Engineer: The target is a condensation domain-containing protein.

Target sequence: MNDALTLHELAVPLTLDELAVPLRALRLLAADFGHLPAPCAHVSTIYPNQLKLSFHDGLTDFETWRDALGIAPDAVDCREQGGGQTRALSLTTDYAGAELRLVAYGDVLAPATAAGRDVR

Starting binder: SEYIRKKYKGFISYLRKFKKEHPQFKKLVNAMISETKHNYDIMLDYELEESMDDHKELLEDLLKRQ

Computed backbone of the complex, before any changes:
Amino acid sequence: MNDALTLHELAVPLTLDELAVPLRALRLLAADFGHLPAPCAHVSTIYPNQLKLSFHDGLTDFETWRDALGIAPDAVDCREQGGGQTRALSLTTDYAGAELRLVAYGDVLAPATAAGRDVR
Amino acid sequence: SEYIRKKYKGFISYLRKFKKEHPQFKKLVNAMISETKHNYDIMLDYELEESMDDHKELLEDLLKRQ
Repeated sequence: MNDALTLHELAVPLTLDELAVPLRALRLLAADFGHLPAPCAHVSTIYPNQLKLSFHDGLTDFETWRDALGIAPDAVDCREQGGGQTRALSLTTDYAGAELRLVAYGDVLAPATAAGRDVR
Repeated sequence: SEYIRKKYKGFISYLRKFKKEHPQFKKLVNAMISETKHNYDIMLDYELEESMDDHKELLEDLLKRQ
């Protein structure tokens, strides 16, 4: 966050070295949380201090990661996207010097009944 | 969808205006334009919308800092 603003304010050309922090954070996540569901992992020259993990198979993997990282549920942002058809959950935390961002996407329209005895 | 198409076109216009008004951010804004055009072709609507909103927030934060 602050690192991204500083680099862009100074108009400094970005090299691969400027992505070292999120890349190291990803290796540390793999070492510390290698048993958790695999995210899509992204680094970005636009947000050079950010490591983004995205989850596209429902919201459960996001919750598993949130809990393992020790982040309280009230730190999670929830919003509707796509004109109200998709729910997005997100959180941001500091990890290993990086801005770690998690995002998950789920369907806003859920079945009215999901209980096993009412499946018929 | 018509919603995301209109938002995309408006955002590209916003970026071009921002670049003209703030040439010190030319490299950043060019990267955003290039990425957003690419993302329009390959991202789901909700991912593209999030990306465009994030880019706008970053530029607004840069303006608040001077």

Analyst: All structures and binding effects here are computed predictions, not measurements.

Engineer: What do D53Q and D54Q do? Binder D53 grazes target R79, while D54 forms a salt bridge with R101 and a backbone hydrogen bond with Y47.

Analyst: Predicted affinity decreases. The binder shifts, and Q53 still grazes R79. Q54 keeps the Y47 bond and adds one to target Q50, but a neutral amide cannot form the salt bridge, which may explain the loss.

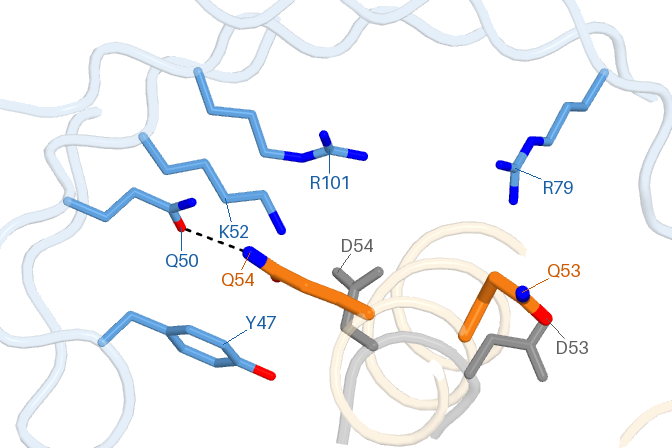
D54Q and D53Q near target Y47, R79 and R101, with old side chains gray, new ones orange and target residues blue. These views use one predicted model apiece and draw its polar contacts as dashes; the text follows the consensus of the predictions, so the two can differ.

Engineer: What about E47S, D54A and L58Q? Besides D54's bonds, binder E47 hydrogen-bonds to target H56 and touches Y105, and L58 rests against target L5 and Y47.

Analyst: The mutant underperforms badly in silico and cannot be placed reliably. Removing acidic groups and a hydrophobic contact together probably costs too much.

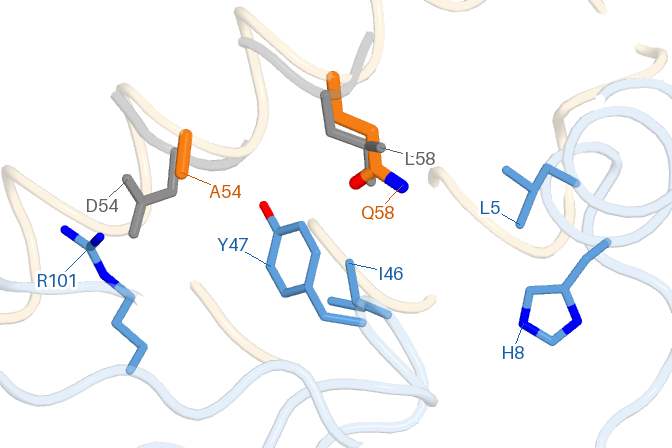
L58Q and D54A beside target L5, Y47 and R101.

Engineer: And D53Y with H55F? Binder D53 skims target R79, and H55 lies against target I46 and Y47, hydrogen-bonding to the latter.

Analyst: This is a poorer predicted binder. Y53 only skims R79, and the pose moves. F55 keeps both neighbors but loses the hydrogen bonds, suggesting that histidine's polarity matters alongside its ring.

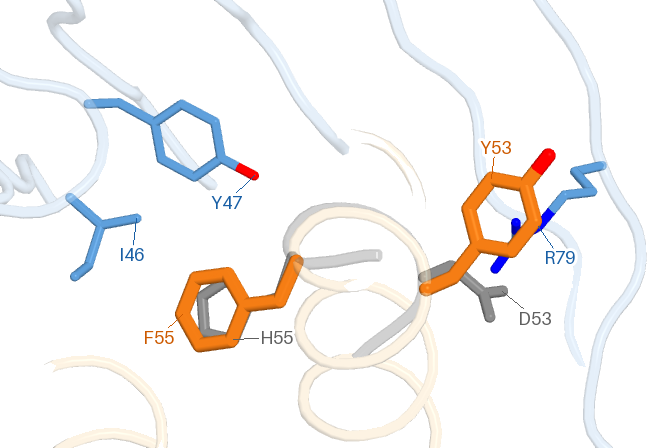
H55F and D53Y with target I46, Y47 and R79.

Engineer: How do A31I and R65L fare? Binder A31 touches target I46, while R65 meets target L5 and pairs with E9.

Analyst: The modelled interface deteriorates, leaving no dependable pose. Isoleucine may crowd I46, and leucine cannot pair with E9's charge, but the effects are not separable.

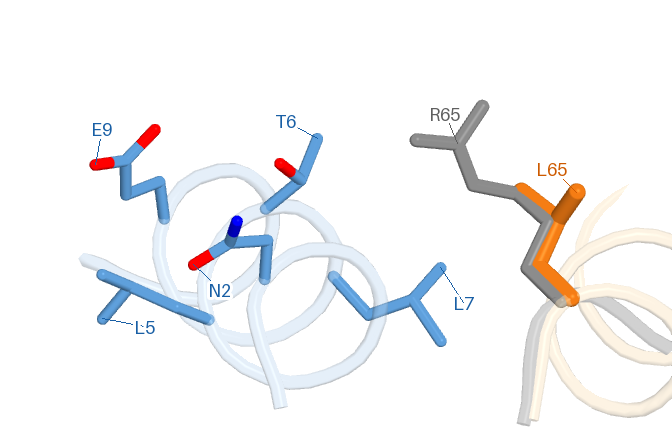
R65L near target L5 and E9.

Engineer: Take F25H and E47Y. Binder F25, in a loop, contacts target H8, and E47 meets target H56 and Y105.

Analyst: Predicted affinity decreases sharply, and the binder's placement is uncertain. Histidine is less hydrophobic than phenylalanine, and tyrosine replaces a charge with bulk; either could be responsible.

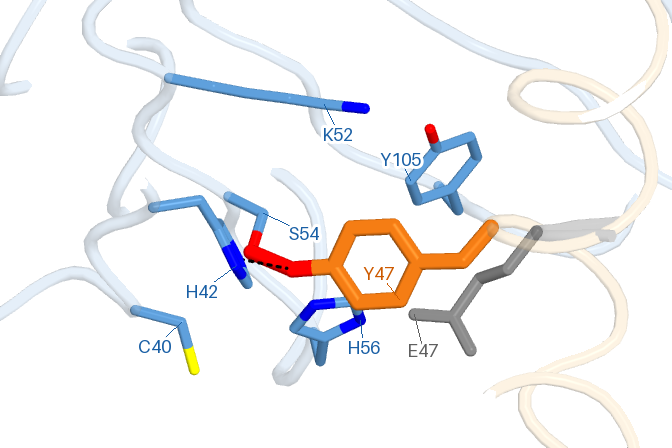
E47Y among target K52, H56 and Y105.

Engineer: What if E47Y comes with Y46F and E49L? Binder Y46 lies against target Q81, T86 and Y105, while E49 has no stable partner.

Analyst: That is far inferior by the score, with no trustworthy pose. E47Y is a recurring suspect, though losing Y46's hydroxyl or E49's charge could contribute.

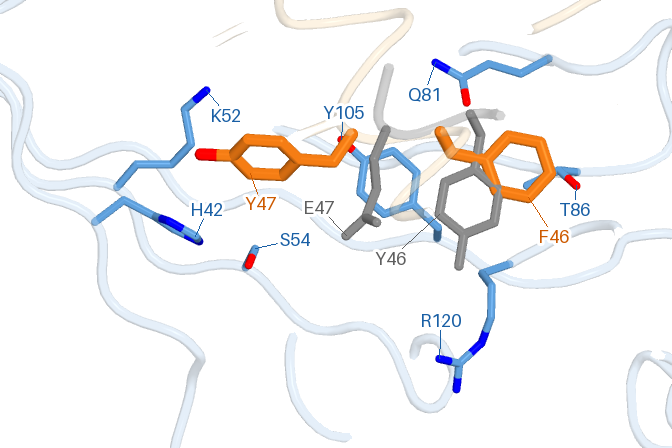
Y46F and E47Y near target Q81, T86 and Y105.

Engineer: And Y46Q with E47W, at those same binder positions beside target Y105?

Analyst: The mutant is a much poorer predicted binder, and its contacts cannot be assigned. Position 46 may need its ring, or position 47 may not accommodate a large neutral one.

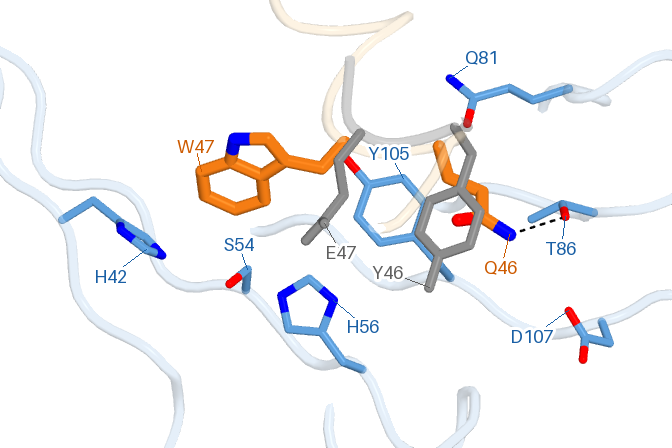
E47W and Y46Q beside target H56, Q81 and Y105.

Engineer: What happens with A31F and E50L? Binder A31 adjoins target I46, and E50 forms a salt bridge with target R101 and a hydrogen bond with Y105.

Analyst: The modelled interface deteriorates severely, and no clear pose emerges. Leucine can make neither polar interaction, and phenylalanine may be too large beside I46.

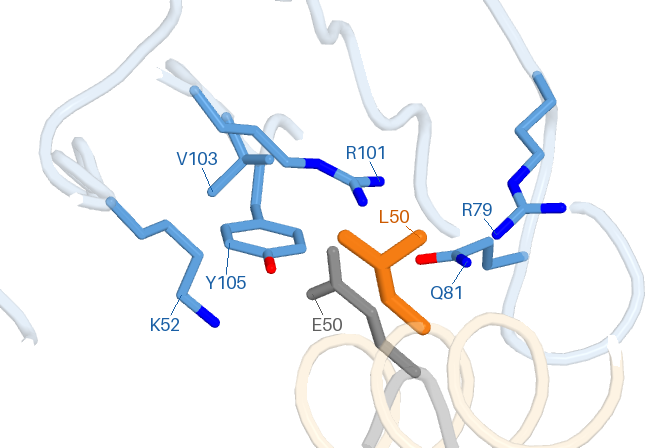
E50L facing target R79, R101 and Y105.

Engineer: Consider L28P and E47L. Binder L28, in the second helix, touches target H8 and I46, while E47 bonds to target H56.

Analyst: Predicted affinity decreases steeply, without a reliable placement. Proline probably disturbs the helix. Every E47 replacement so far accompanies a large loss, although none comes alone.

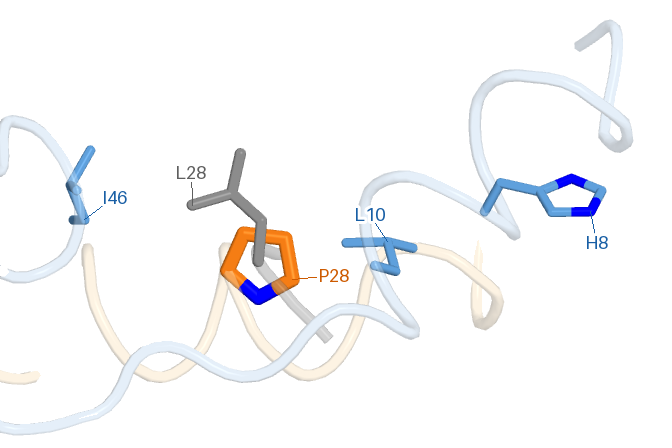
L28P near target H8, L10 and I46.

Engineer: How about F25K, E50Q and D53E? Binder F25 meets target H8, E50 bonds to R101 and Y105, and D53 brushes R79.

Analyst: It underperforms in silico. K25 only grazes target H8 and E9, binder Q50 only grazes R79 and R101, and E53 has no lasting contact. Binder D54 also loses its R101 bridge, so weaker charge pairing is a plausible cause.

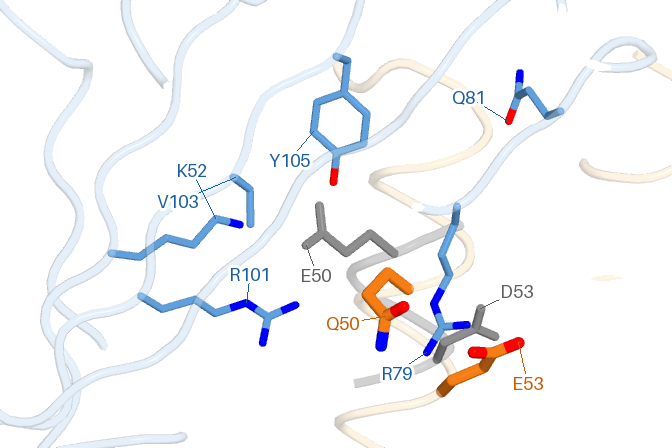
E50Q and D53E with target R79, R101 and Y105.

Engineer: And F25D with L62M? Both original binder residues touch target H8, and L62 also reaches L5 and E9.

Analyst: The mutant is inferior by the score. D25 disengages, M62 just brushes E9, and the D54 bridge to target R101 disappears. This target helix seems to prefer the original hydrophobic shapes.

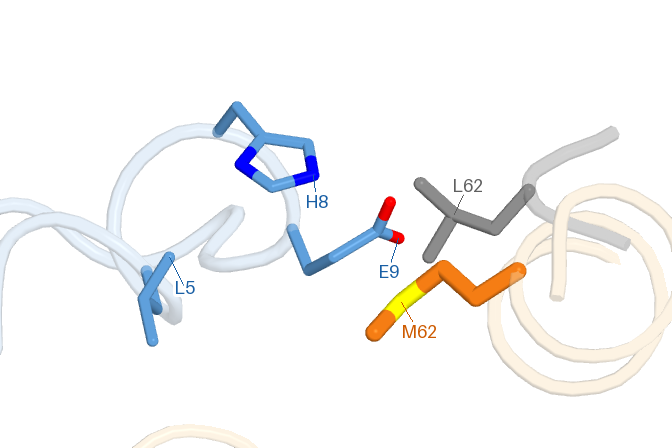
L62M beside target L5, H8 and E9.

Engineer: What of K27Y and H38R, in the binder's second helix? K27 just reaches target P13, and H38 has no regular partner.

Analyst: Predicted affinity increases greatly, making this the running best. Y27 settles against P13, while R38 stays off the target. Aromatic rings fit well against proline, so K27Y is the likelier contributor, though it is not isolated. The pose also shifts, bringing binder L44 onto target Q81 and T86 and breaking E47's bond to target H56.

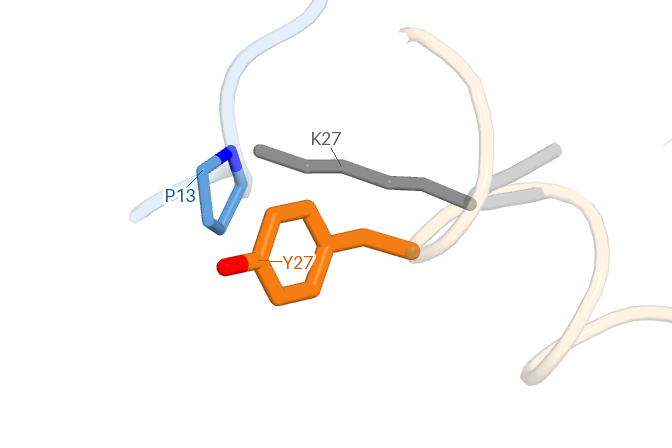
K27Y next to target P13.

Engineer: From that design, what do I42L and D53Y do? Neither binder position now contacts the target consistently.

Analyst: Predicted affinity is essentially unchanged, so neither is kept. Both new side chains remain unengaged. Binder Y46 regains target Y105 while L44 leaves Q81 and T86, and such changes may cancel.

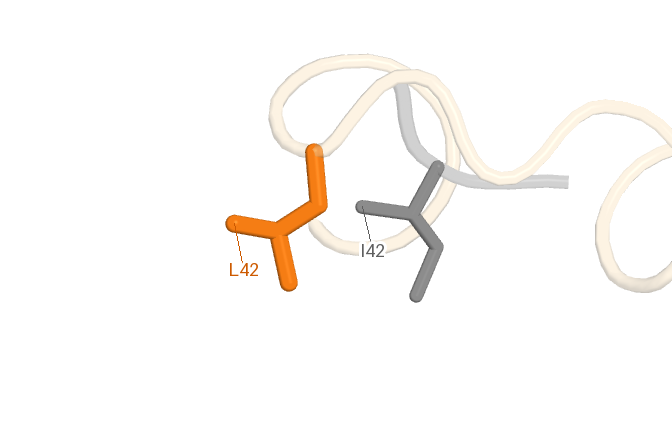
I42L, with no target residue close enough to draw.

Engineer: Suppose D53Y comes with E50N instead. In the running best, binder E50 forms a salt bridge with target R79.

Analyst: This outperforms the running best in silico and replaces it. In a shifted pose, N50 hydrogen-bonds to R79 and touches target Q81 and Y105, Y53 lies against R79, and binder Y3 reaches target G82 and G83. The short amide may permit a fit that engages the tyrosine, which earlier D53Y mutants lack.

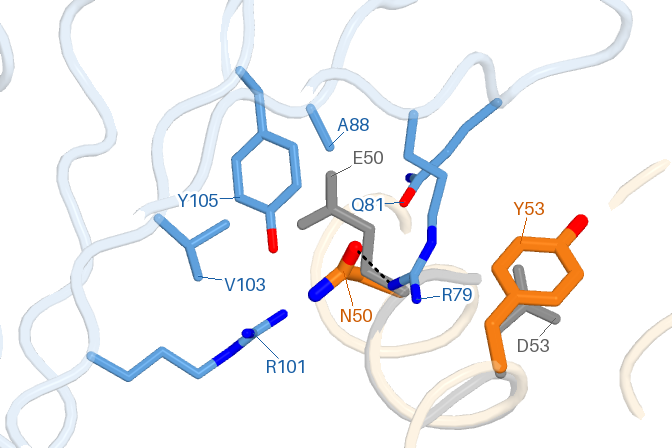
E50N and D53Y near target R79, Q81 and Y105, with the old binder overlaid on the new pose.

Engineer: What about Y27M, M32L and D54E? Binder Y27 now covers target A11, V12 and P13, M32 touches I46, and D54 bonds to Y47, R79 and R101.

Analyst: It is a far poorer predicted binder. M27 retains only A11, and E54 pairs with target K52 and R101 but leaves Y47 and R79. L32 still touches I46, though binder L28, A31 and E35 no longer do. Both the lost ring and the longer acid may spoil the fit.

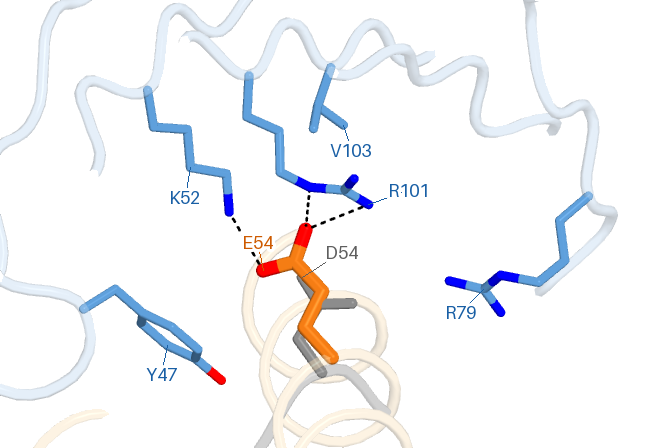
D54E among target Y47, K52, R79 and R101.

Engineer: And N30D with D61E? Binder N30 has no persistent contact, while D61 rests on target L5.

Analyst: Predicted affinity decreases markedly. D30 remains unengaged, E61 keeps L5, and binder L58 loses it. These small contact changes do not explain so large a drop.

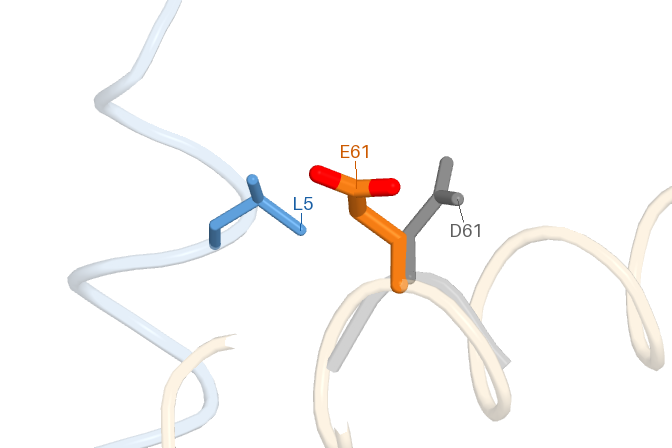
D61E beside target L5.

Engineer: How do M43H and E49S fare? Binder M43 is an unengaged loop residue, and E49 now touches target Q81 and hydrogen-bonds to the G82 backbone.

Analyst: The modelled interface deteriorates greatly. H43 finds no partner, S49 scarcely reaches Q81, and binder Y3 loses target G83. Serine may be too short to hold this target loop.

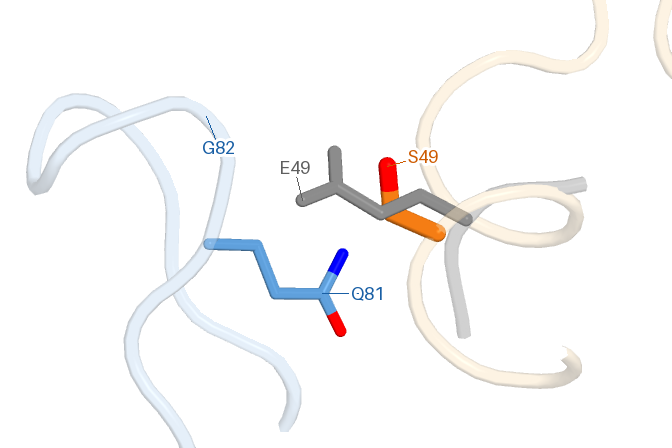
E49S near target Q81 and G82.

Engineer: Take L28H, D61F and R65N. Binder L28 contacts target H8 and I46, D61 and R65 meet L5, and R65 also touches E9.

Analyst: The mutant is far inferior by the score. H28 turns to target L10, bonding to its backbone, while F61 and N65 make no stable contact. Binder L58 and L62 also leave L5, suggesting a loosened hold on the target helix.

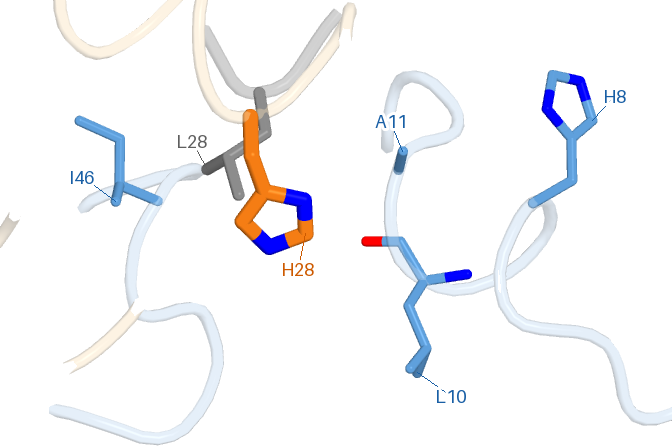
L28H with target H8, L10 and I46.

Engineer: What do E35L, M43G and D61E do? Binder E35 lies against target I46, M43 has no partner, and D61 touches target L5.

Analyst: The modelled interface improves, and all are carried forward. L35 keeps I46, E61 keeps L5, G43 stays unengaged, and binder L58 trades L5 for I46. Leucine plausibly suits hydrophobic I46 better than an acid does, and glycine may ease the loop. D61E also appears in a much poorer mutant, so its contribution is unclear.

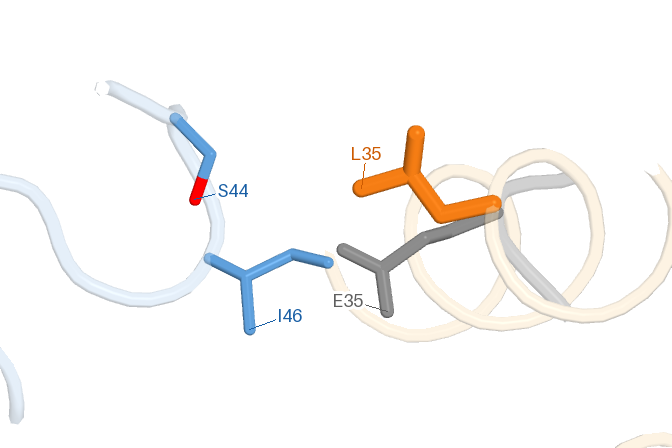
E35L beside target S44 and I46.

Engineer: Which design is best overall?

Analyst: That one, combining K27Y, E35L, H38R, M43G, E50N, D53Y and D61E. It is a far better predicted binder than the start, with a confidently modelled interface.

Final binder: SEYIRKKYKGFISYLRKFKKEHPQFKYLVNAMISLTKRNYDIGLDYELENSMYDHKELLEELLKRQ

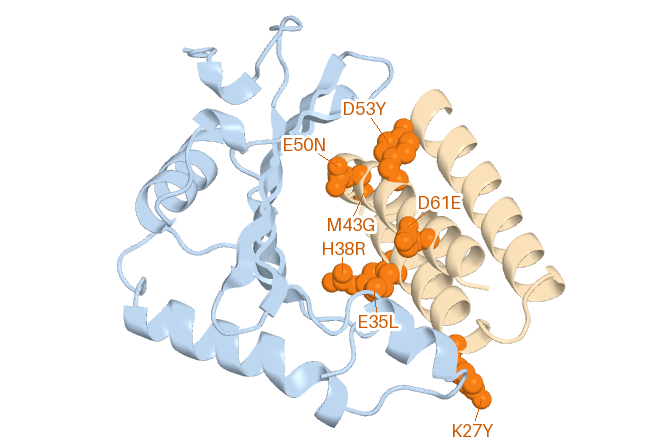
The final complex, with the target pale blue, the binder pale orange and side chains that differ from the start as orange spheres.

Engineer: What does this target want from a binder?

Analyst: The predictions favor a hydrophobic patch around target I46, formed by binder L28, a small A31, M32, L35 and L58, with H55 hydrogen-bonding to target Y47. They also favor an aromatic residue at binder position 27 over target A11 to P13. Binder F25, E61, L62 and R65 cover the target helix bearing L5, H8 and E9.

Against the target's strands, they favor polar side chains of suitable length. Binder E47 pairs with target K52, D54 pairs with R79 and R101, and N50 bonds to R79 and Q81. Binder Y46 adds a ring against target T86 and Y105, and Y53 one against R79, while binder E49 and Y3 hold the target's G82 and G83 loop.

The predictions disfavor replacing binder E47 or D54, shortening E49, removing H55's hydrogen bonds, making F25 or L28 polar, and putting proline in the second helix. Because the substitutions all come in combinations, each single-position preference remains an inference.